# Side-chain changes in a minibinder against thiamine diphosphokinase

The target is thiamine diphosphokinase from Ezakiella.

Target sequence: MANKALVVGASGFSKKYIKKIIADYDFVIACDKGAEAFYGTDMEFDLCIGDFDSLDKNVREYFKSKDTIKYPVEKDFSDLELAINYLIEKDFQRIDFTGVLGGRLSHELFNLGLFLKIKKEGRRVSIREAATRCDFLSNNEVLNIPKGLEVSVVPFYDDDTTISMKGFRWNLKDKKINRGSTLTLSNYTVEEGYIMVKGNPVMVVIEPIEKKIQ

Starting binder sequence: ERFILKDPKAIAQADALMTLLVINPGTLTPEERKAAEDAFRDVLHEAAKRNGIPKPDKFGDLL

Computed backbone of the complex, before any changes:
């Protein structure tokens, strides 16, 4: 049974960071220009999804001999969505994403919708970037976070999401956070932190602290 | 060590301890607070071990 999959997107990927994490995964998909992260490296992917016409000529020629999934010119699904559907069909229970932040805002926002859908269907989903980690938590789950990190908890639903936070500068217990609330923006761990969620999924955004804590 | 835990019994125990530690911090002696903190951590981390949660997802360059 495959344990973990990594999907490498086209937005803001870091070759250096991918090299640090790629060995953690049993299956790797490169989407569209995300395949460029592998050019000129000893890193490998298991599958490449997309229209390779968007790649530089040298990169396109390098990847001609790789396994690729060809898709119709009609765009019924994004490359990321196709990668997700492939992994769901193969019954992957953990899907992590990199190269999916900091690009076009429209794509980033639609992709968040996909991640929430995967999480709500019961799979573990994380975004791993060099300077940002996002974890998705849903009903009756607990995440622990090391001391010294900035943490924001982002709600997406109008109802019945409650959050508890311990080990933070601002602790919370069973606090309702509805879509549009900024209550849980820019907290930080002052000791080992714990986040409990009841109800609908949230995204936990974890980032380095730019300033030292006094 | 980092985990995402879904273990209903452990989470219910930790939830009760979190109420004590977060809502009513001034009602505990220092000794009682330490015991509750230790119990909270132990309940969750022992459950993570029992559930075979992999050794740590690294936070990498964030720290």

All structures and binding effects described here are computed rather than measured.

## The binder's strand and helices

Step 1 applies Phe3Leu + Val22Ala + Leu44Ala to the starting binder. Phe3, in its strand, hydrogen-bonds to target Asn144; Val22, in the first helix, rests against target Lys166, Asn171, Leu172 and Lys173; and Leu44, in the second helix, meets target Tyr194. Predicted affinity falls sharply. No reliable bound arrangement emerges. Shrinking these side chains together probably removes too much nonpolar contact, though their separate costs are unknown.

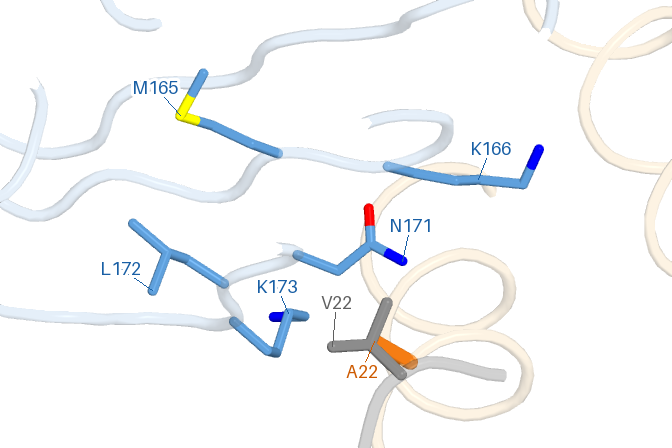
Val22Ala near target Lys166, Asn171 and Lys173, with the old side chain gray, the new one orange and target residues blue. Dashes in these pictures mark polar contacts in a single prediction; only those that persist from model to model count as bonds in the text.

Step 2 makes Lys6Gln in the loop after the binder's strand, where the lysine lies against target Glu141. The prediction is essentially unchanged, and the starting design remains the current lead. Glutamine keeps the same contact, suggesting that this packing does not require a positive charge.

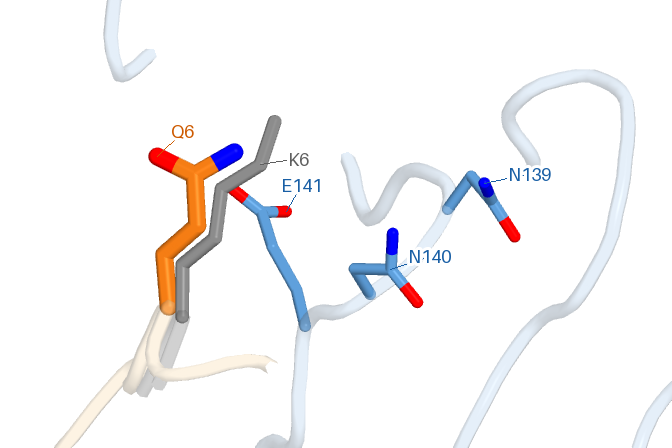
Lys6Gln beside target Asn139, Asn140 and Glu141.

Step 3 tests Asp15Trp in the first helix. The aspartate forms salt bridges with target Lys173 and Lys198, touches target Met196 and sits near the like charge of target Asp174. The result is a large predicted loss. The binder can no longer be placed with confidence, plausibly because a bulky, neutral ring both crowds the site and leaves the lysines without their partner.

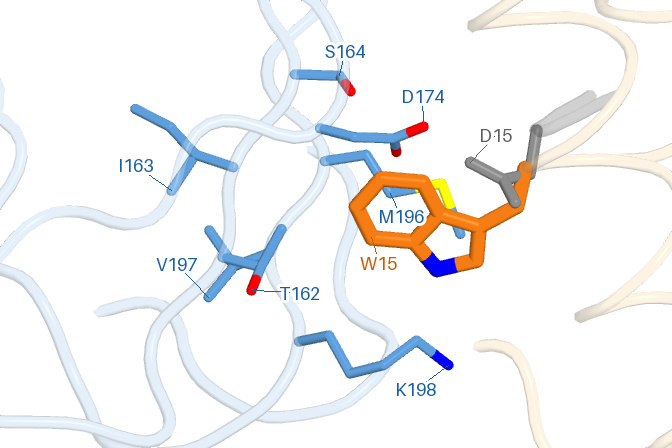
Asp15Trp among target Ser164, Asp174, Met196 and Lys198.

Step 4 combines Glu1Ser + Leu5Phe + Asp15Ser. Binder Glu1 and Leu5 hydrogen-bond through their backbones to target Asn144 and Val142, respectively, while binder Asp15 bridges the target lysines. The variant comes out far behind in the prediction. Its position on the target is uncertain. Serine cannot replace the salt bridges, which is a likely cost, but the other changes may contribute.

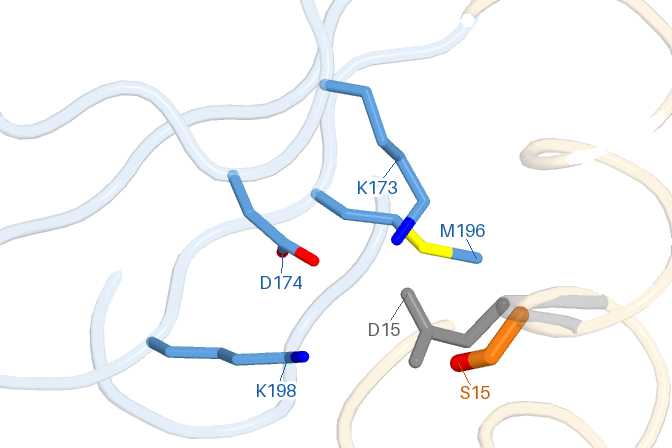
Asp15Ser near target Lys173, Met196 and Lys198, with the variant laid onto the earlier design's pose.

Step 5 alters the first helix with Ile11Trp + Met18Gln + Val22Asp. Binder Ile11 contacts target Asn140, Glu141, Val142 and Met196; binder Met18 spans target Ser164, Lys166, Lys173 and Met196; and binder Val22 shares those lysines. This design underperforms by a wide margin in silico. It yields no dependable complex to inspect. Added bulk at position 11 and polar groups at 18 and 22 may each disturb the helix's hydrophobic face.

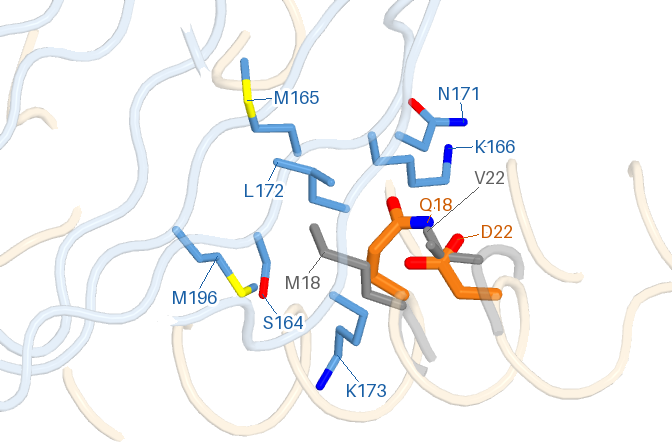
Met18Gln and Val22Asp near target Lys166, Lys173 and Met196, with the variant superimposed on the earlier design's pose.

Step 6 introduces Asp15Glu + Phe40Arg + Asp57Glu. Besides the lysine-bridging Asp15, it replaces binder Phe40, which leans from the second helix onto target Lys166 and Tyr194, and binder loop residue Asp57, which pairs with target Arg94, Arg124 and Arg133. The combination is predicted to impair binding severely. No trustworthy placement results. Arginine could repel target Lys166, and the longer acids could misalign their salt bridges, but the step cannot separate these explanations.

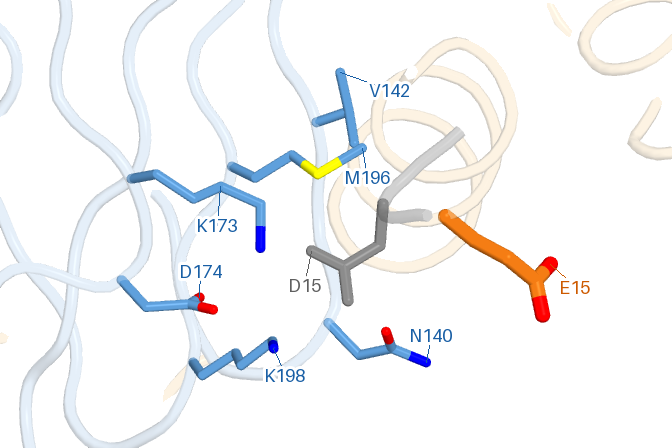
Asp15Glu near target Lys173, Asp174 and Lys198, with the variant overlaid on the earlier design's pose.

## The C-terminal loop and strand pairing

Step 7 makes Ile53Ala in the binder's C-terminal loop, at a residue with no persistent target contact. Predicted affinity rises, and the variant becomes the current lead. Alanine makes no lasting contact either, but the binder's strand shifts register: its Glu1, Phe3 and Leu5 now pair with the backbones of target Asn144, Val142 and Asn140, respectively. Local contacts do not explain the gain, which may be indirect.

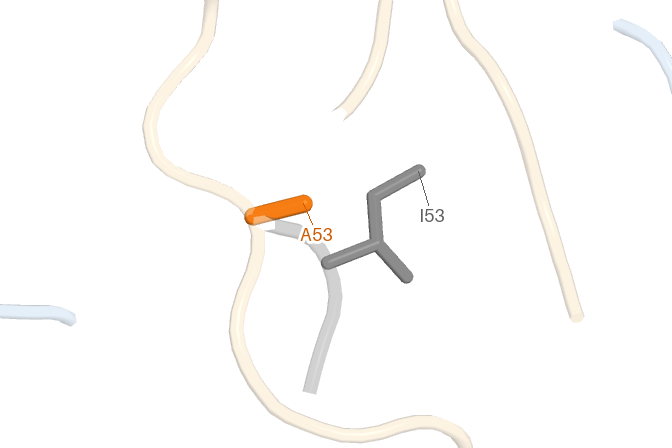
Ile53Ala, with no target residue close enough to be drawn.

Step 8 adds Arg2Tyr + Leu5Val + Val22Ile. In the current lead, binder Arg2 touches target Arg124 and Leu137 and bridges to target Glu141, but lies near the positive charges of target Lys119 and Arg124. Binder Leu5 pairs with target Asn140, and binder Val22 meets target Lys166, Leu172 and Lys173. The variant outperforms the lead in silico, and all three changes are carried forward.

Binder Tyr2 hydrogen-bonds to target Arg124, Arg133 and Asp135 and contacts target Leu143. The original register returns, with binder Phe3 opposite target Asn144 and binder Val5 opposite target Val142, while binder Ile22 covers target Lys166, Asn171 and Lys173. Relief of charge repulsion, valine's preference for strands and isoleucine's larger nonpolar surface could all help.

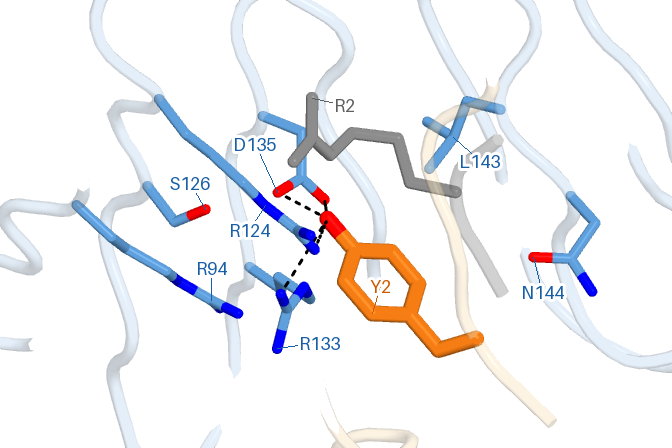
Arg2Tyr among target Arg124, Arg133, Asp135 and Leu143, with the old binder laid onto the new pose.

Step 9 tests Val5Pro, where the valine shares a backbone hydrogen bond with target Val142. The outcome is a predicted loss. Proline only grazes target Asn140 and Glu141, and binder Tyr2 loses its hydrogen bonds to target Arg133 and Asp135. Lacking an amide hydrogen, proline probably interrupts the strand pairing.

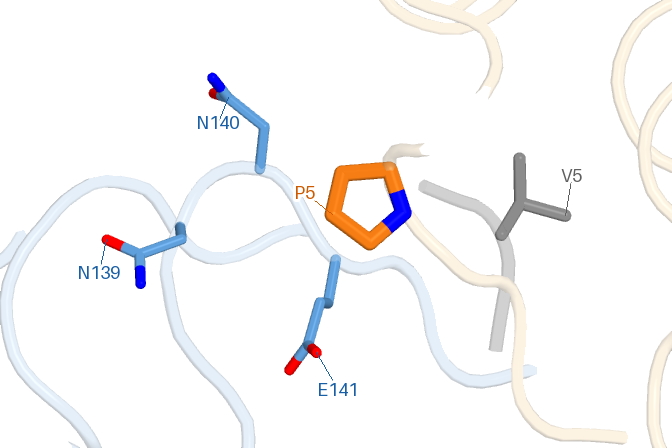
Val5Pro near target Asn139, Asn140 and Glu141, with the old binder superimposed on the new pose.

Step 10 makes Lys58Ala at a binder loop residue that only brushes target Arg128. The designs come out about level in the prediction, so the change is not kept. Alanine remains peripheral, consistent with a minor role for this side chain. Elsewhere, binder Tyr2 trades its bonds to target Arg133 and Asp135 for packing against target Asn144, Ile145 and Pro146.

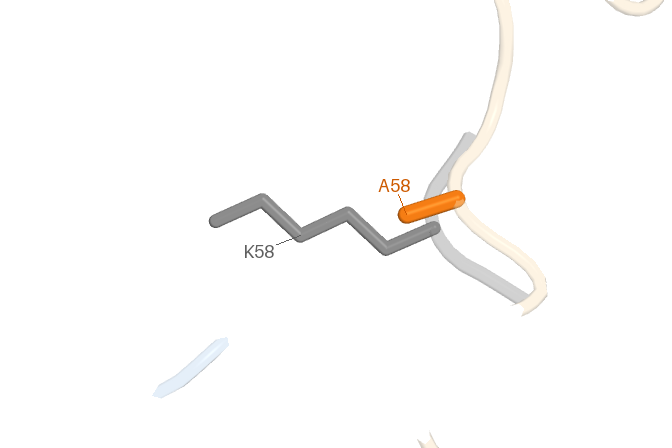
Lys58Ala, with no target residue near enough to appear.

## The helix faces and flanking loops

Step 11 places Ala14Glu in the first helix, where the alanine makes only glancing contact with target Met196. Predicted affinity falls steeply. Glutamate presses against that methionine, while binder Phe3 loses a hydrogen bond to target Asn144 and binder Ile4 leaves target Leu137. A charge against a nonpolar side chain is probably costly to desolvate and may unsettle the strand as well.

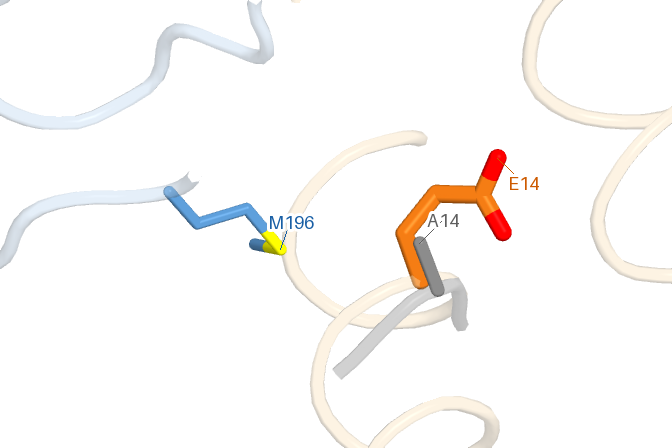
Ala14Glu beside target Met196.

Step 12 tries Lys6Arg, replacing a lysine that now both touches target Glu141 and forms a salt bridge with it. Predicted binding stays about the same, and the current lead stands. Arginine keeps the packing without the salt bridge, which suggests that the bridge contributes little in this setting.

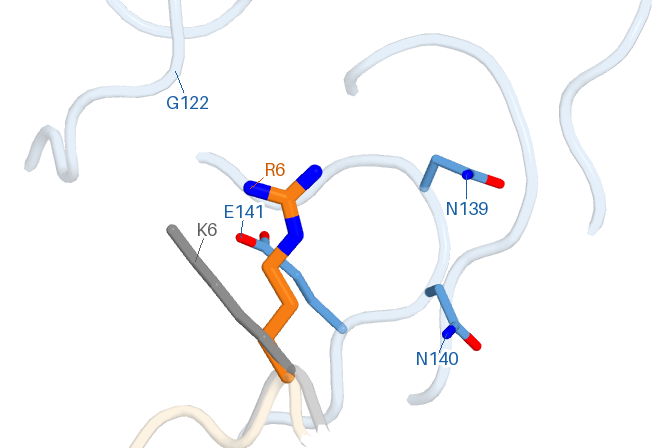
Lys6Arg near target Gly122, Asn140 and Glu141.

Step 13 combines Phe3Ile + Ile22Trp + Pro54Val. Binder Phe3 bonds to and lies over target Asn144, binder Ile22 contacts target Lys166, Asn171 and Lys173, and binder Pro54 has no stable partner on the target. The variant underperforms in silico. Binder Ile3 retains backbone pairing but loses the other contacts with target Asn144, binder Trp22 gives up target Lys166, and binder Val54 merely skims target Arg124. Poorer packing at either position 3 or 22 could account for the loss.

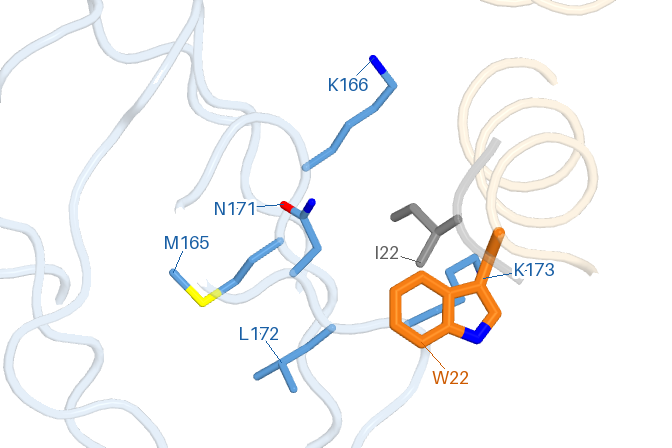
Ile22Trp beside target Lys166, Asn171, Leu172 and Lys173.

Step 14 applies Leu21His + Arg41Lys + Asp57Gly. On the binder's helices, Leu21 rests on target Lys166 and Arg41 lightly touches target Tyr194. Binder Asp57 now forms salt bridges with target Lys4, Arg94, Arg128 and Arg133, near the like charge of target Asp96. A large predicted loss follows. The new helix residues keep their predecessors' contacts, whereas glycine makes no lasting ones. Lost charge pairing, a looser loop or a more polar residue at position 21 may be responsible.

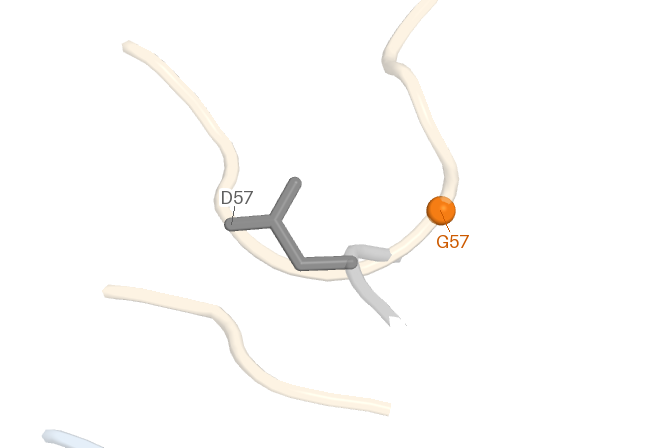
Asp57Gly, with the old binder laid onto the new pose and no target residue close enough to show.

Step 15 introduces Lys6Arg + Thr27Glu + Asp57Asn, all in binder loops. Lys6 pairs with target Glu141, Thr27 has no sustained target contact, and Asp57 holds the salt bridges just described. The variant comes out ahead in the prediction and becomes the current lead.

Binder Arg6 bridges to target Glu141 and hydrogen-bonds to the backbone of target Gly122, despite nearby target Lys119. Neither Glu27 nor Asn57 of the binder engages the target steadily, and its Tyr2 moves onto target Ile145, Pro146 and Ile206. Since Lys6Arg alone is neutral, the gain seems to need at least one of the other changes. The salt bridges at position 57 appear dispensable here, making them a less convincing explanation for step 14.

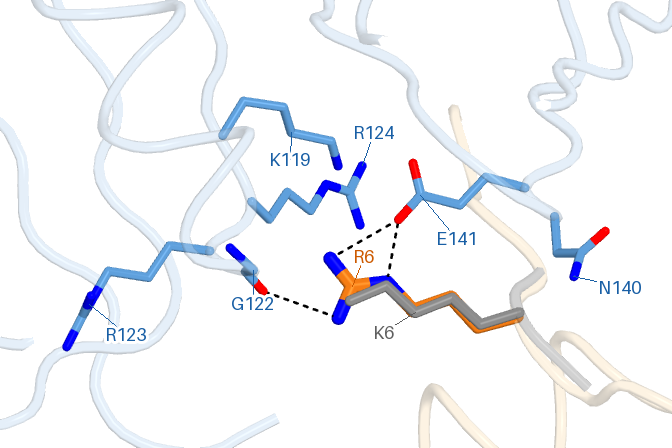
Lys6Arg among target Lys119, Gly122, Arg124 and Glu141.

Step 16 tests Glu1Arg + Phe3Tyr + Met18Asn. Binder Glu1 and Phe3 both hydrogen-bond to target Asn144, and binder Met18 lies across target Ser164, Lys166, Lys173 and Met196. These changes are predicted to impair binding greatly. The complex cannot be modelled with confidence. As in step 5, a polar residue at position 18 may weaken the helix's packing, although neither step isolates that change.

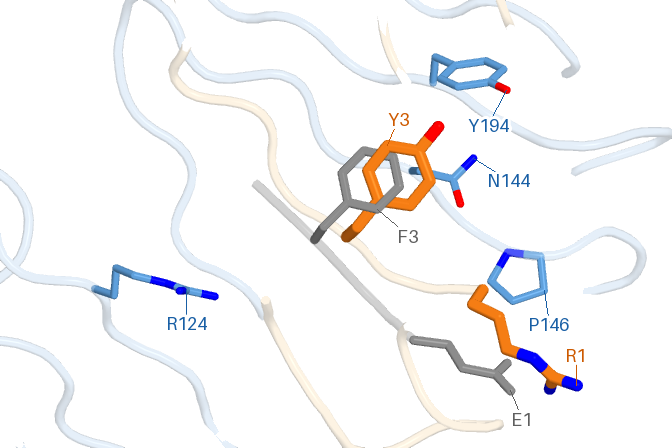
Phe3Tyr and Glu1Arg near target Arg124, Asn144, Pro146 and Tyr194.

## The whole interface

The best design is the lead from step 15, carrying Arg2Tyr + Leu5Val + Lys6Arg + Val22Ile + Thr27Glu + Ile53Ala + Asp57Asn. It far outperforms the starting binder in silico, and its interface is predicted with confidence.

Final binder sequence: EYFIVRDPKAIAQADALMTLLIINPGELTPEERKAAEDAFRDVLHEAAKRNGAPKPNKFGDLL

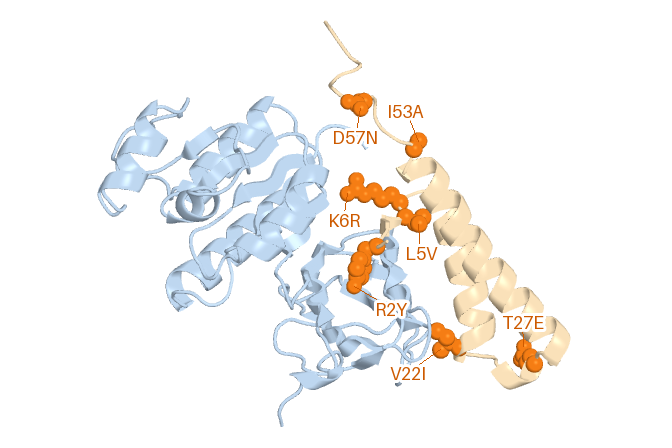
The final complex, with the target pale blue, the binder pale orange and side chains that differ from the start as orange spheres.

The predictions favor a binder strand that pairs with target Val142 and Asn144. In the best design it has phenylalanine at position 3 and valine at 5, flanked by an uncharged aromatic at 2 and an arginine at 6 that reaches target Glu141. Support for these residues comes from combined changes, whereas alanine at 53 is favored on its own, apparently indirectly.

On the helices, the predictions favor aspartate at binder position 15 between target Lys173 and Lys198. They also favor keeping nonpolar side chains at binder positions 11, 18, 21, 22, 40 and 44, again on grouped evidence, to cover target Val142, Tyr194, Met196 and the long side chains of Lys166 and Lys173. Binder positions 6 and 58 tolerate the substitutions tried, and 57 need not be acidic. The clearest things to avoid, each a predicted loss by itself, are proline at binder position 5, glutamate at 14 against target Met196, and tryptophan in place of binder Asp15.